User: How does this 93-residue minibinder sit on its target, the co-chaperonin GroES from Cyanophyceae?

Target: MAAVSLSVSTVQPLGDRVFVKVSAAEEKTAGGIFLPDNAKEKPQVGEIAAIGPGKRNDDGSRQDPEVKIGDKVLYSKYAGTDIKLGSEEYVLLSEKDILAIVQ

Starting design: SSEAEREMMRKVAELAEKYRDEYPKEDIRELLHVLAQAIMQDLKEAAREGATEEDVREALEEFRSDNPKYSKVLKEFVEISLEFYRKLLEELQ

Structure prediction before any mutation:
């Protein structure tokens, strides 16, 4: 009996895009998390599940991603493009949508 | 399987352009690109494990039903994915 399930382990976003697993509950550090003064949207916490190769510069070189798989990140709740895969929810973001690494 | 993969990615890119105006706030092109990569890998494994086309269709329709916001574009995505799966099954013969 074959069970077909969708997996994100082989996903390779392009450029500076990242695929983030959305946390079911808002995560806070022991001391809390301070929002930037200009943030108008509630932040969301998620875990990096896949990353692109980095933004490509005009000269063909790449800017290495500043996040890595497994990082917990804060991002704007309404940023990106969300999709549900099985029992989990994911969001596709650009690096600019990431507010902080909380680990 | 290289030819089948290129055809799937081409059809997915065309599908994203067809629905671009229907999803103006979403990055539908990148979403479908990422989904196609995941689906192709999952379907290769399903083929090796002996899943039938009907098993695969059922799983893909469940995925579609979990994402009602994208139901229209995913309806076509399911058919593109099944076309890819049929080619995988032919190659395993």
């Amino acid at each position: 009996m074959a069970a077909v399930s969708l997996s994100v382990s082989t996903v390779q976003p392009l450029g500076d895009r990242v695929f983030v697993k959305v946390s079911a509950a808002e995560e806070k550090t022991a001391g809390g998390i301070f929002l930037p003064d200009n943030a108008k949207e509630k932040p969301q916490v998620g875990e990096i599940a896949a990353i692109g190769p980095g933004k490509r510069n005009d000269d063909g070189s790449r800017q290495d991603p500043e996040v890595k798989i497994g990082d917990k990140v804060l991002y704007s709740k309404y940023a990106g493009t969300d999709i549900k895969l099985g029992s989990e929810e994911y969001v596709l973001l650009s690096e600019k949508d990431i507010l902080a690494i909380v680990q | 399987s290289s030819e089948a993969e290129r055809e799937m990615m081409r059809k997915v890119a065309e599908l994203a352009e067809k629905y671009r105006d229907e999803y103006p706030k979403e990055d539908i092109r990148e979403l479908l690109h990422v989904l196609a990569q995941a689906i192709m890998q999952d379907l290769k494994e399903a083929a090796r494990e002996g899943a039938t086309e009907e098993d695969v269709r059922e799983a893909l329709e469940e995925f579609r039903s979990d994402n009602p916001k994208y139901s229209k574009v995913l309806k076509e995505f399911v058919e593109i994915s099944l076309e890819f799966y049929r080619k995988l099954l032919e190659e395993l013969q």

Expert: Binder helices 2 and 3 hold the target's N-terminal loop, from Val4 to Leu14. The binder's Leu31, Leu35 and Phe63 cover target strand residue Ile83, while its Asp27 and Lys69 form salt bridges with target Arg17 and Asp82. Every structure and binding outcome here is computed, not measured. Each step edits the best design so far, the baseline.

User: What does Gln41Asn/Phe63Leu do?

Expert: It is a predicted gain and becomes the baseline. On helix 2, Asn41 hydrogen-bonds to target Thr10, where glutamine only rested. On helix 3, Leu63 gives up phenylalanine's packing against target Leu6, Ile83 and Leu85. The new bond or reduced crowding could be responsible.

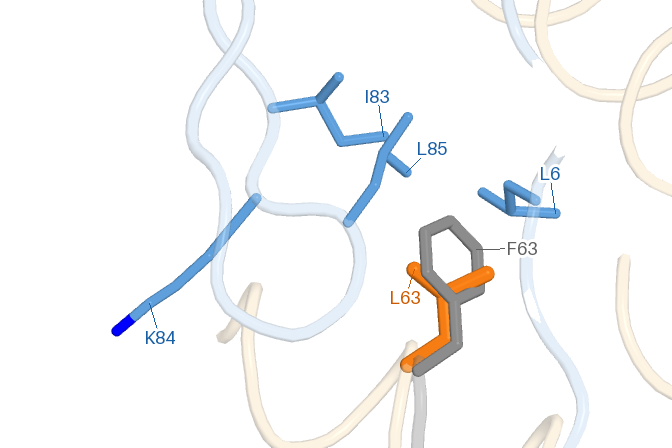
Phe63Leu, with the old side chain gray, the new one orange, and target Leu6, Ile83 and Leu85 blue. Here and below, any dashes link polar atoms that lie close in one sampled model; the text goes by what most predictions agree on, which may be fewer bonds.

User: And Leu31Thr/Ala38Met/Asn67Met?

Expert: The design is far less likely to bind, by the model. No reliable pose emerges to explain why. Threonine may weaken position 31's nonpolar contact with target Ile83, or Met38 may crowd target Leu6.

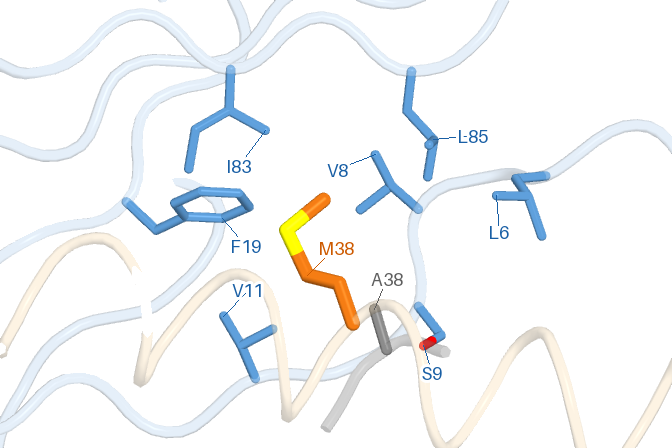
Ala38Met among target Leu6, Val11, Phe19 and Leu85.

User: What about Leu35Phe/Asn41Thr/Ala51Met?

Expert: That is a large predicted loss, and the binder cannot be placed with confidence. In the baseline, Leu35 meets target Ile83, Asn41 bonds to target Thr10, and loop residue Ala51 grazes target Ala2. Crowding by the new ring is one guess.

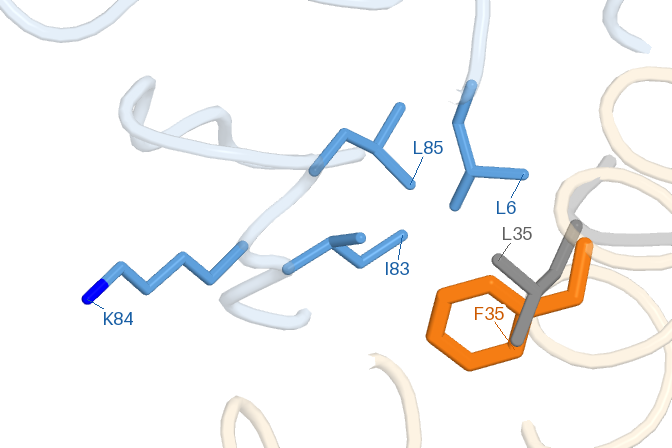
Leu35Phe near target Leu6, Ile83 and Leu85.

User: How does Ala38Val/Asn67Met/Tyr70Leu fare?

Expert: It is predicted to be very harmful, again leaving the pose uncertain. The binder's loop residues Asn67 and Tyr70 ordinarily hydrogen-bond to the target backbone at Lys84 and Asp82. Nonpolar replacements may suit that strand poorly, though Val38 also adds bulk near target Leu6.

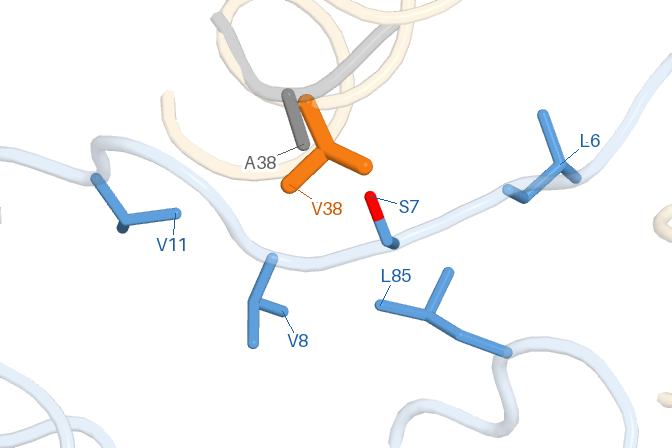
Ala38Val beside target Leu6, Val8 and Val11.

User: What happens with Asp42Asn alone?

Expert: It is predicted to stabilize the complex and is carried forward. This helix 2 position still lies against target Leu6 and bonds to the backbone of target Ser7, although it loses the bond to Leu6 and contact with Ser5. Nearby, binder Asn41 gains a bond to target Ser9. A neutral amide probably costs less to bury against this uncharged loop than a carboxylate.

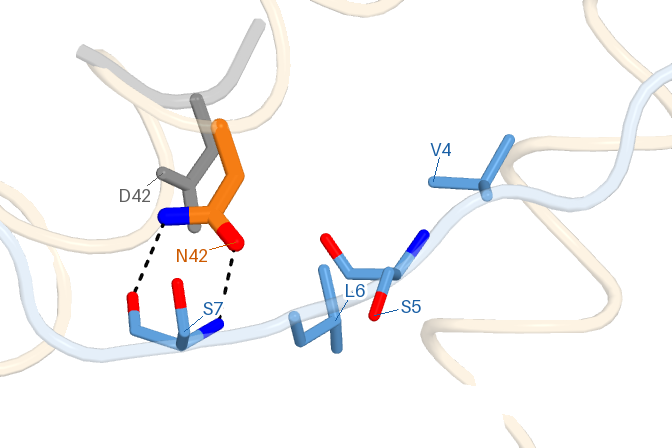
Asp42Asn alongside target Ser5, Leu6 and Ser7.

User: And Glu30Thr/Asn67Glu on that baseline?

Expert: A large predicted loss follows. On helix 2, Thr30 stays against target Leu14 and Arg17 but lacks glutamate's bond to the Leu14 backbone. Glu67 keeps the backbone bond to target Lys84 while losing its packing there. Either edit could carry the cost.

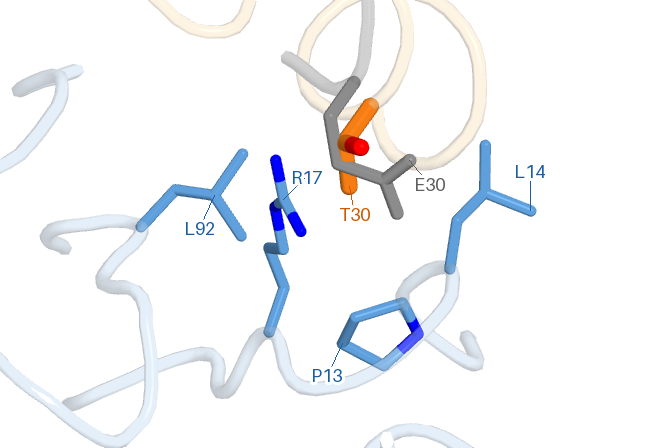
Glu30Thr near target Pro13, Leu14 and Arg17.

User: What does Asp55Phe/Val56Leu/Ala59Phe do on helix 3?

Expert: It is predicted to destabilize the complex greatly. All the new side chains press on target Val4, and Phe59 adds target Ser5 to alanine's contacts. Yet binder Asn41 loses its bonds to target Ser9 and the Thr10 backbone, bonding to Thr10's side chain instead. The bulk may displace the target loop.

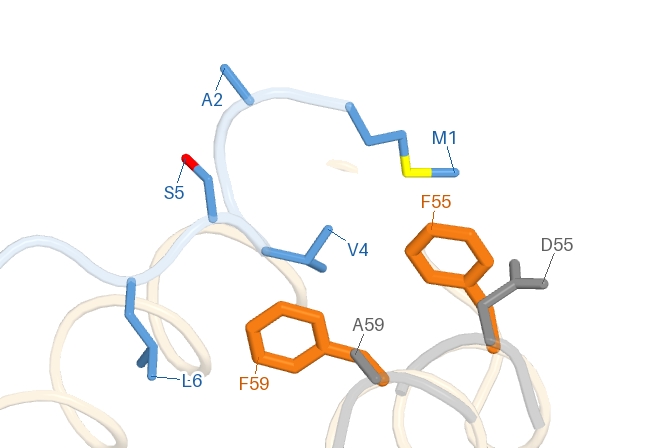
Ala59Phe and Asp55Phe beside target Ala2, Val4 and Leu6.

User: How about Glu30Leu/Val56Ala?

Expert: By the model, this variant is much less likely to bind. Leu30 retains the packing against target Leu14, Arg17 and Leu92, but its side chain cannot bond to the Leu14 backbone. Position 56 only skims target Val4 either way, so suspicion falls on leucine, without proof.

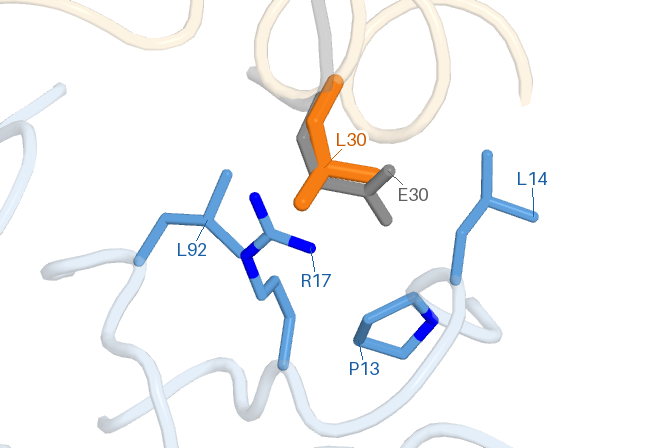
Glu30Leu among target Leu14, Arg17 and Leu92.

User: What comes of Asp27Asn/Asn42Asp?

Expert: The pair is predicted to be very harmful. In the binder's loop, Asn27 keeps its backbone bond to target Thr81 but loses the salt bridge to target Arg17. Binder Glu30 takes over that bridge and leaves target Leu14. Asp42 also reverses an earlier predicted gain, so both edits plausibly contribute.

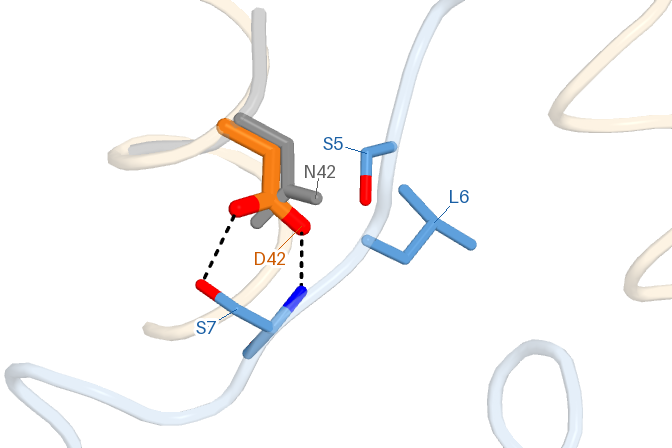
Asn42Asp next to target Ser5, Leu6 and Ser7.

User: And Leu63Tyr by itself?

Expert: It is a predicted loss. Leucine rests on target Leu85 in this baseline; tyrosine also reaches target Leu6 and Gly86 and bonds to the backbone of Val4 and Leu6. Meanwhile, binder Asn41 loses its bonds to target Ser9 and Thr10. Accommodating the ring may disturb the loop farther along, so added contacts need not help.

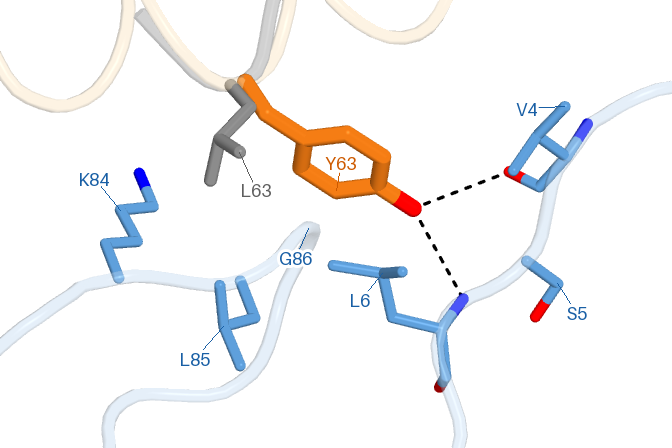
Leu63Tyr with target Val4, Leu6, Leu85 and Gly86.

User: What about Glu26Asp/Leu63Ser?

Expert: This step is predicted to destabilize the complex. Loop position 26 touches target Thr81 with either acid, but Ser63 hardly reaches target Leu85. Serine is probably too small and polar to replace leucine's packing.

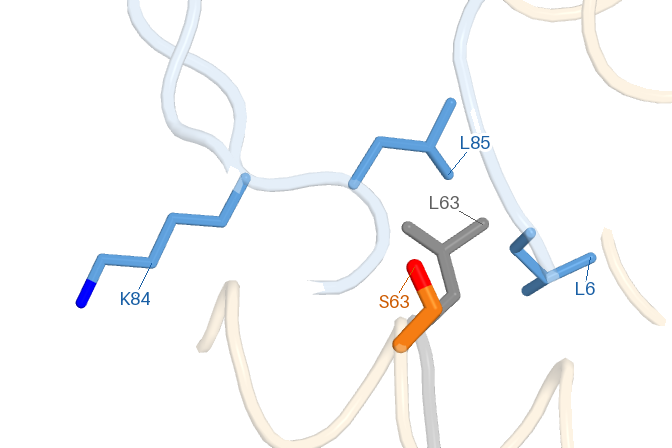
Leu63Ser near target Leu6, Lys84 and Leu85.

User: How does Ile39Asn/Glu58Thr/Ala59Gln turn out?

Expert: It brings a large predicted loss. Asn39 puts a polar group where isoleucine met target Leu6, and Gln59 trades that same leucine for target Ala3. Position 58 has no consistent target contact before or after. A less hydrophobic seat for target Leu6 is a plausible cause.

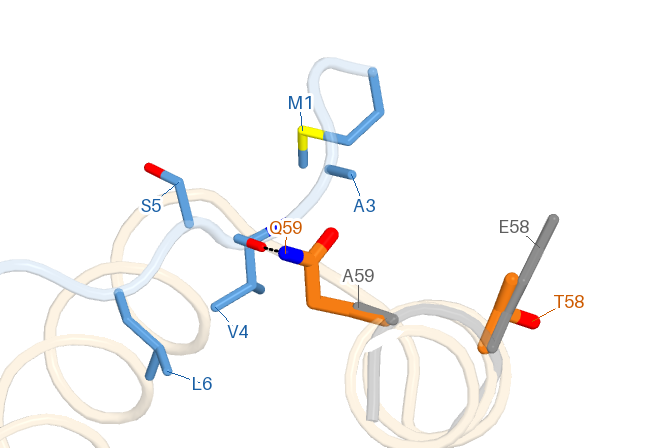
Ala59Gln and Glu58Thr with target Ala3, Val4 and Leu6.

User: And Val34Ile/Asn42Gln/Asp66Asn?

Expert: The model makes this design far less likely to bind. Ile34 adds target Val11 to valine's contacts with target Pro13 and Phe19, while position 66 remains peripheral. The longer Gln42 loses the backbone bond to target Ser7, suggesting that the amide's reach matters, though this step does not isolate it.

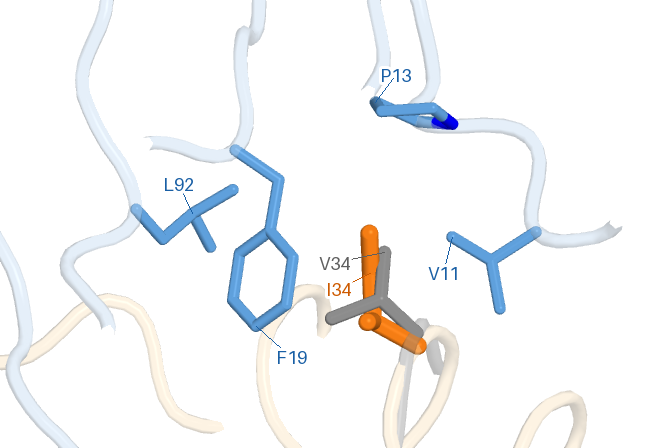
Val34Ile among target Val11, Pro13 and Phe19.

User: What does Ala38Glu/Lys69Arg/Tyr70Phe do?

Expert: It is predicted to be harmful. Glu38 gains a backbone bond to target Ser7, and Arg69, like lysine, only brushes target Asp82. Without the hydroxyl, Phe70 loses the bond to that aspartate's backbone and shifts from target Ile83 to Thr81. That loss, or a charge near target Val8 and Val11, may outweigh the new bond.

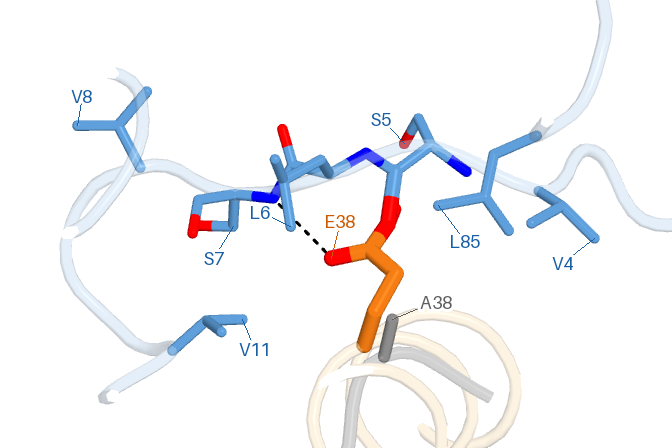
Ala38Glu beside target Ser7, Val8, Val11 and Leu85.

User: How about Leu60Gln/Leu63Gln/Lys69Arg?

Expert: These edits are predicted to destabilize the complex severely. Gln63 still meets target Leu85, while positions 60 and 69 lose their faint target contacts. Replacing helix 3 leucines with amides may weaken hydrophobic packing, but the contacts alone do not explain so large an effect.

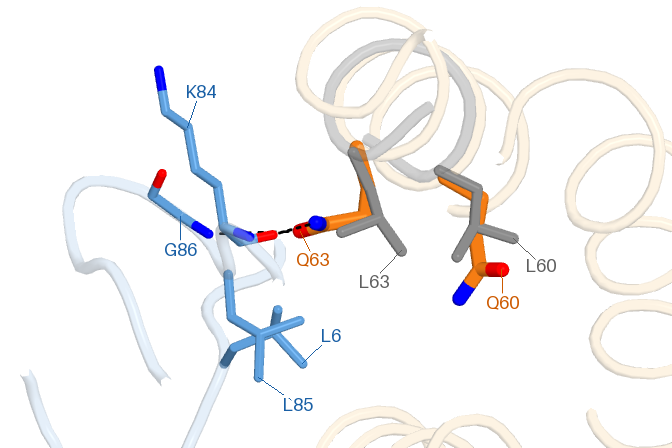
Leu63Gln and Leu60Gln with target Leu6 and Leu85.

User: And Glu30Gly/His33Tyr/Val56Ala?

Expert: This design is more likely to bind, by the model, and becomes the baseline. Gly30 gives up glutamate's packing and its backbone bond to target Leu14, so that bond is dispensable here. Tyr33 replaces histidine against the same leucine, Ala56 stays marginal, and binder Val34 regains target Val11. The larger ring may cover target Leu14 better, but no edit can be credited alone.

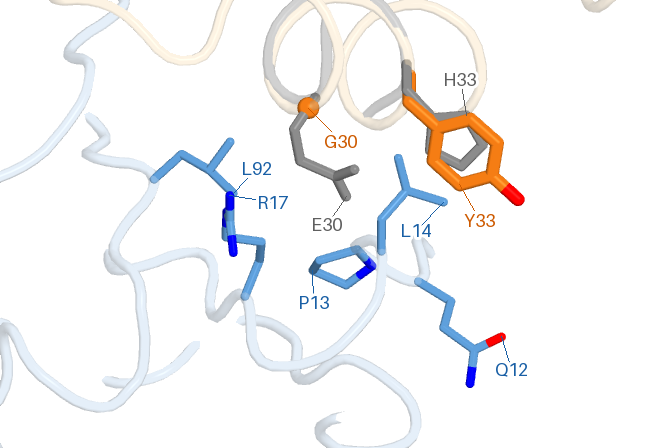
Glu30Gly and His33Tyr near target Pro13, Leu14 and Arg17.

User: What happens with Gly30Glu/Leu31Ile/Val34Ile?

Expert: The result is a large predicted loss. Glu30 recovers its bond to target Leu14 and bridges to target Arg17, and both isoleucines reach target Leu92. However, position 34 leaves target Pro13, and binder Tyr70 loses its bond to target Asp82. The altered shapes may seat helix 2 less well.

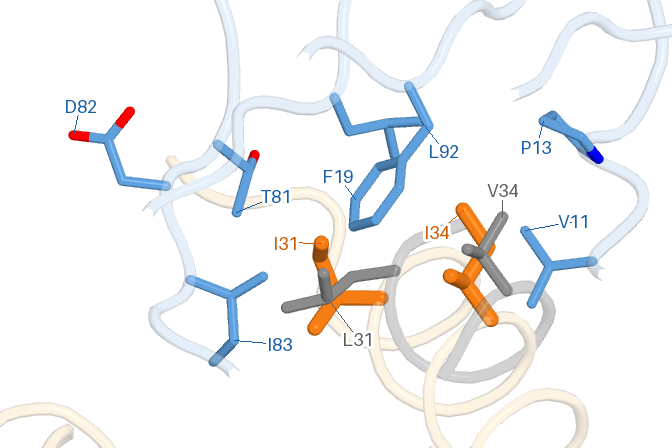
Val34Ile and Leu31Ile among target Pro13, Phe19, Ile83 and Leu92.

User: What about Asn42Asp/Asp55Met?

Expert: It is predicted to be harmful. Met55 reaches target Met1 and Asp42 keeps the backbone bond to target Ser7, but binder Asn41 loses target Ser9 and binder Ala59 loses target Leu6. This agrees with the earlier preference for neutral asparagine at 42.

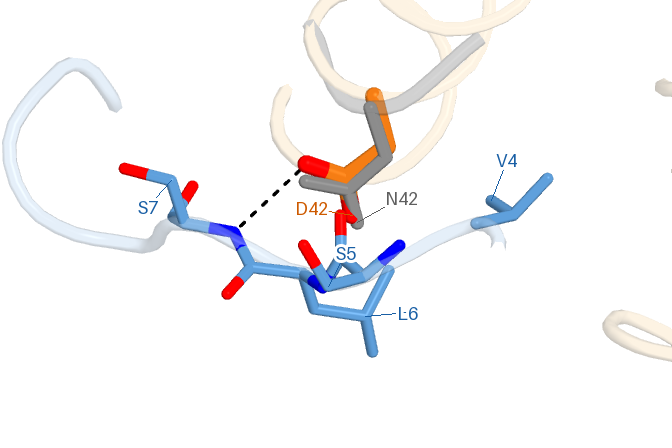
Asn42Asp alongside target Val4, Ser5, Leu6 and Ser7.

User: And Asp27Gly/Ala56Phe/Leu63Ile?

Expert: By the model, it is much less likely to bind. Phe56 now lies against target Val4 and Ile63 adds target Leu6, but Gly27 loses the salt bridge to target Arg17 and the bond to target Thr81, which binder Glu26 picks up. As with Asp27Asn, the missing charge is a reasonable suspect.

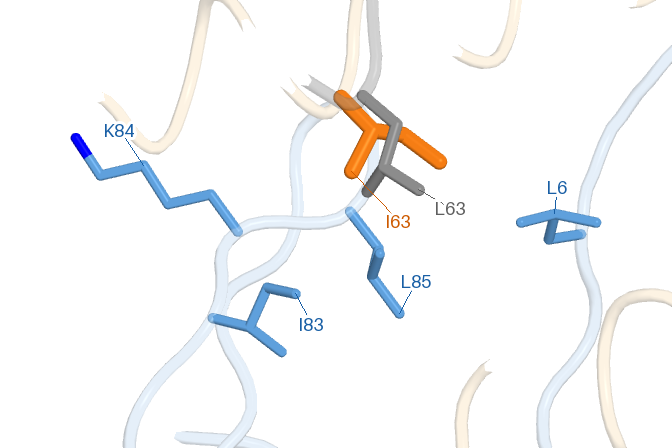
Leu63Ile near target Leu6, Ile83 and Leu85.

User: Which design is best overall?

Expert: The one carrying Glu30Gly/His33Tyr/Gln41Asn/Asp42Asn/Val56Ala/Phe63Leu, a large predicted gain over the start, with a confidently modelled interface.

Final design: SSEAEREMMRKVAELAEKYRDEYPKEDIRGLLYVLAQAIMNNLKEAAREGATEEDAREALEELRSDNPKYSKVLKEFVEISLEFYRKLLEELQ

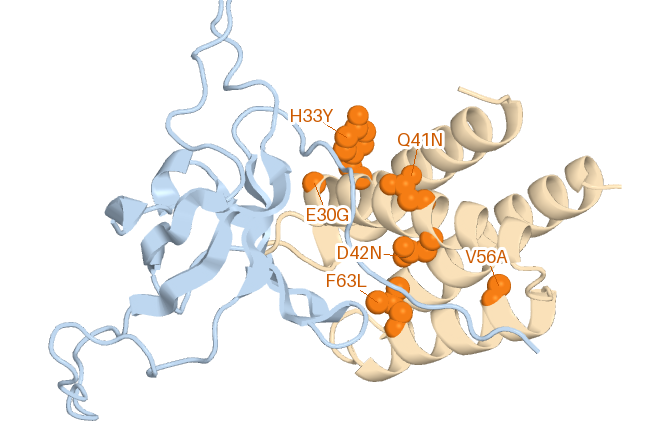
The final complex, with the target pale blue, the binder pale orange and side chains that differ from the start as orange spheres.

User: What does this target want from a binder?

Expert: Along the target's N-terminal loop, the predictions favor short, neutral amides: binder Asn42 for the backbone of target Ser7, and Asn41 for target Ser9 and Thr10. They favor modest nonpolar side chains elsewhere: Ile39 and Ala59 around target Leu6, Val34 against target Val11, Pro13 and Phe19, Leu31 on target Ile83, and Leu63 on target Leu85.

At the strands, they favor an acidic Asp27 opposite target Arg17, with binder Asn67 and Tyr70 bonding to the target backbone. Beside target Leu14, the favored design combines Tyr33 with Gly30.

They disfavor aspartate at binder position 42 and tyrosine at 63, the only preferences isolated by single edits. More tentatively, they argue against removing the charge at 27, enlarging Ala38 or Ala59, and making the hydrophobic contacts polar. Extra contacts often accompany predicted losses, so a new one is best weighed against the hydrogen bonds it disturbs.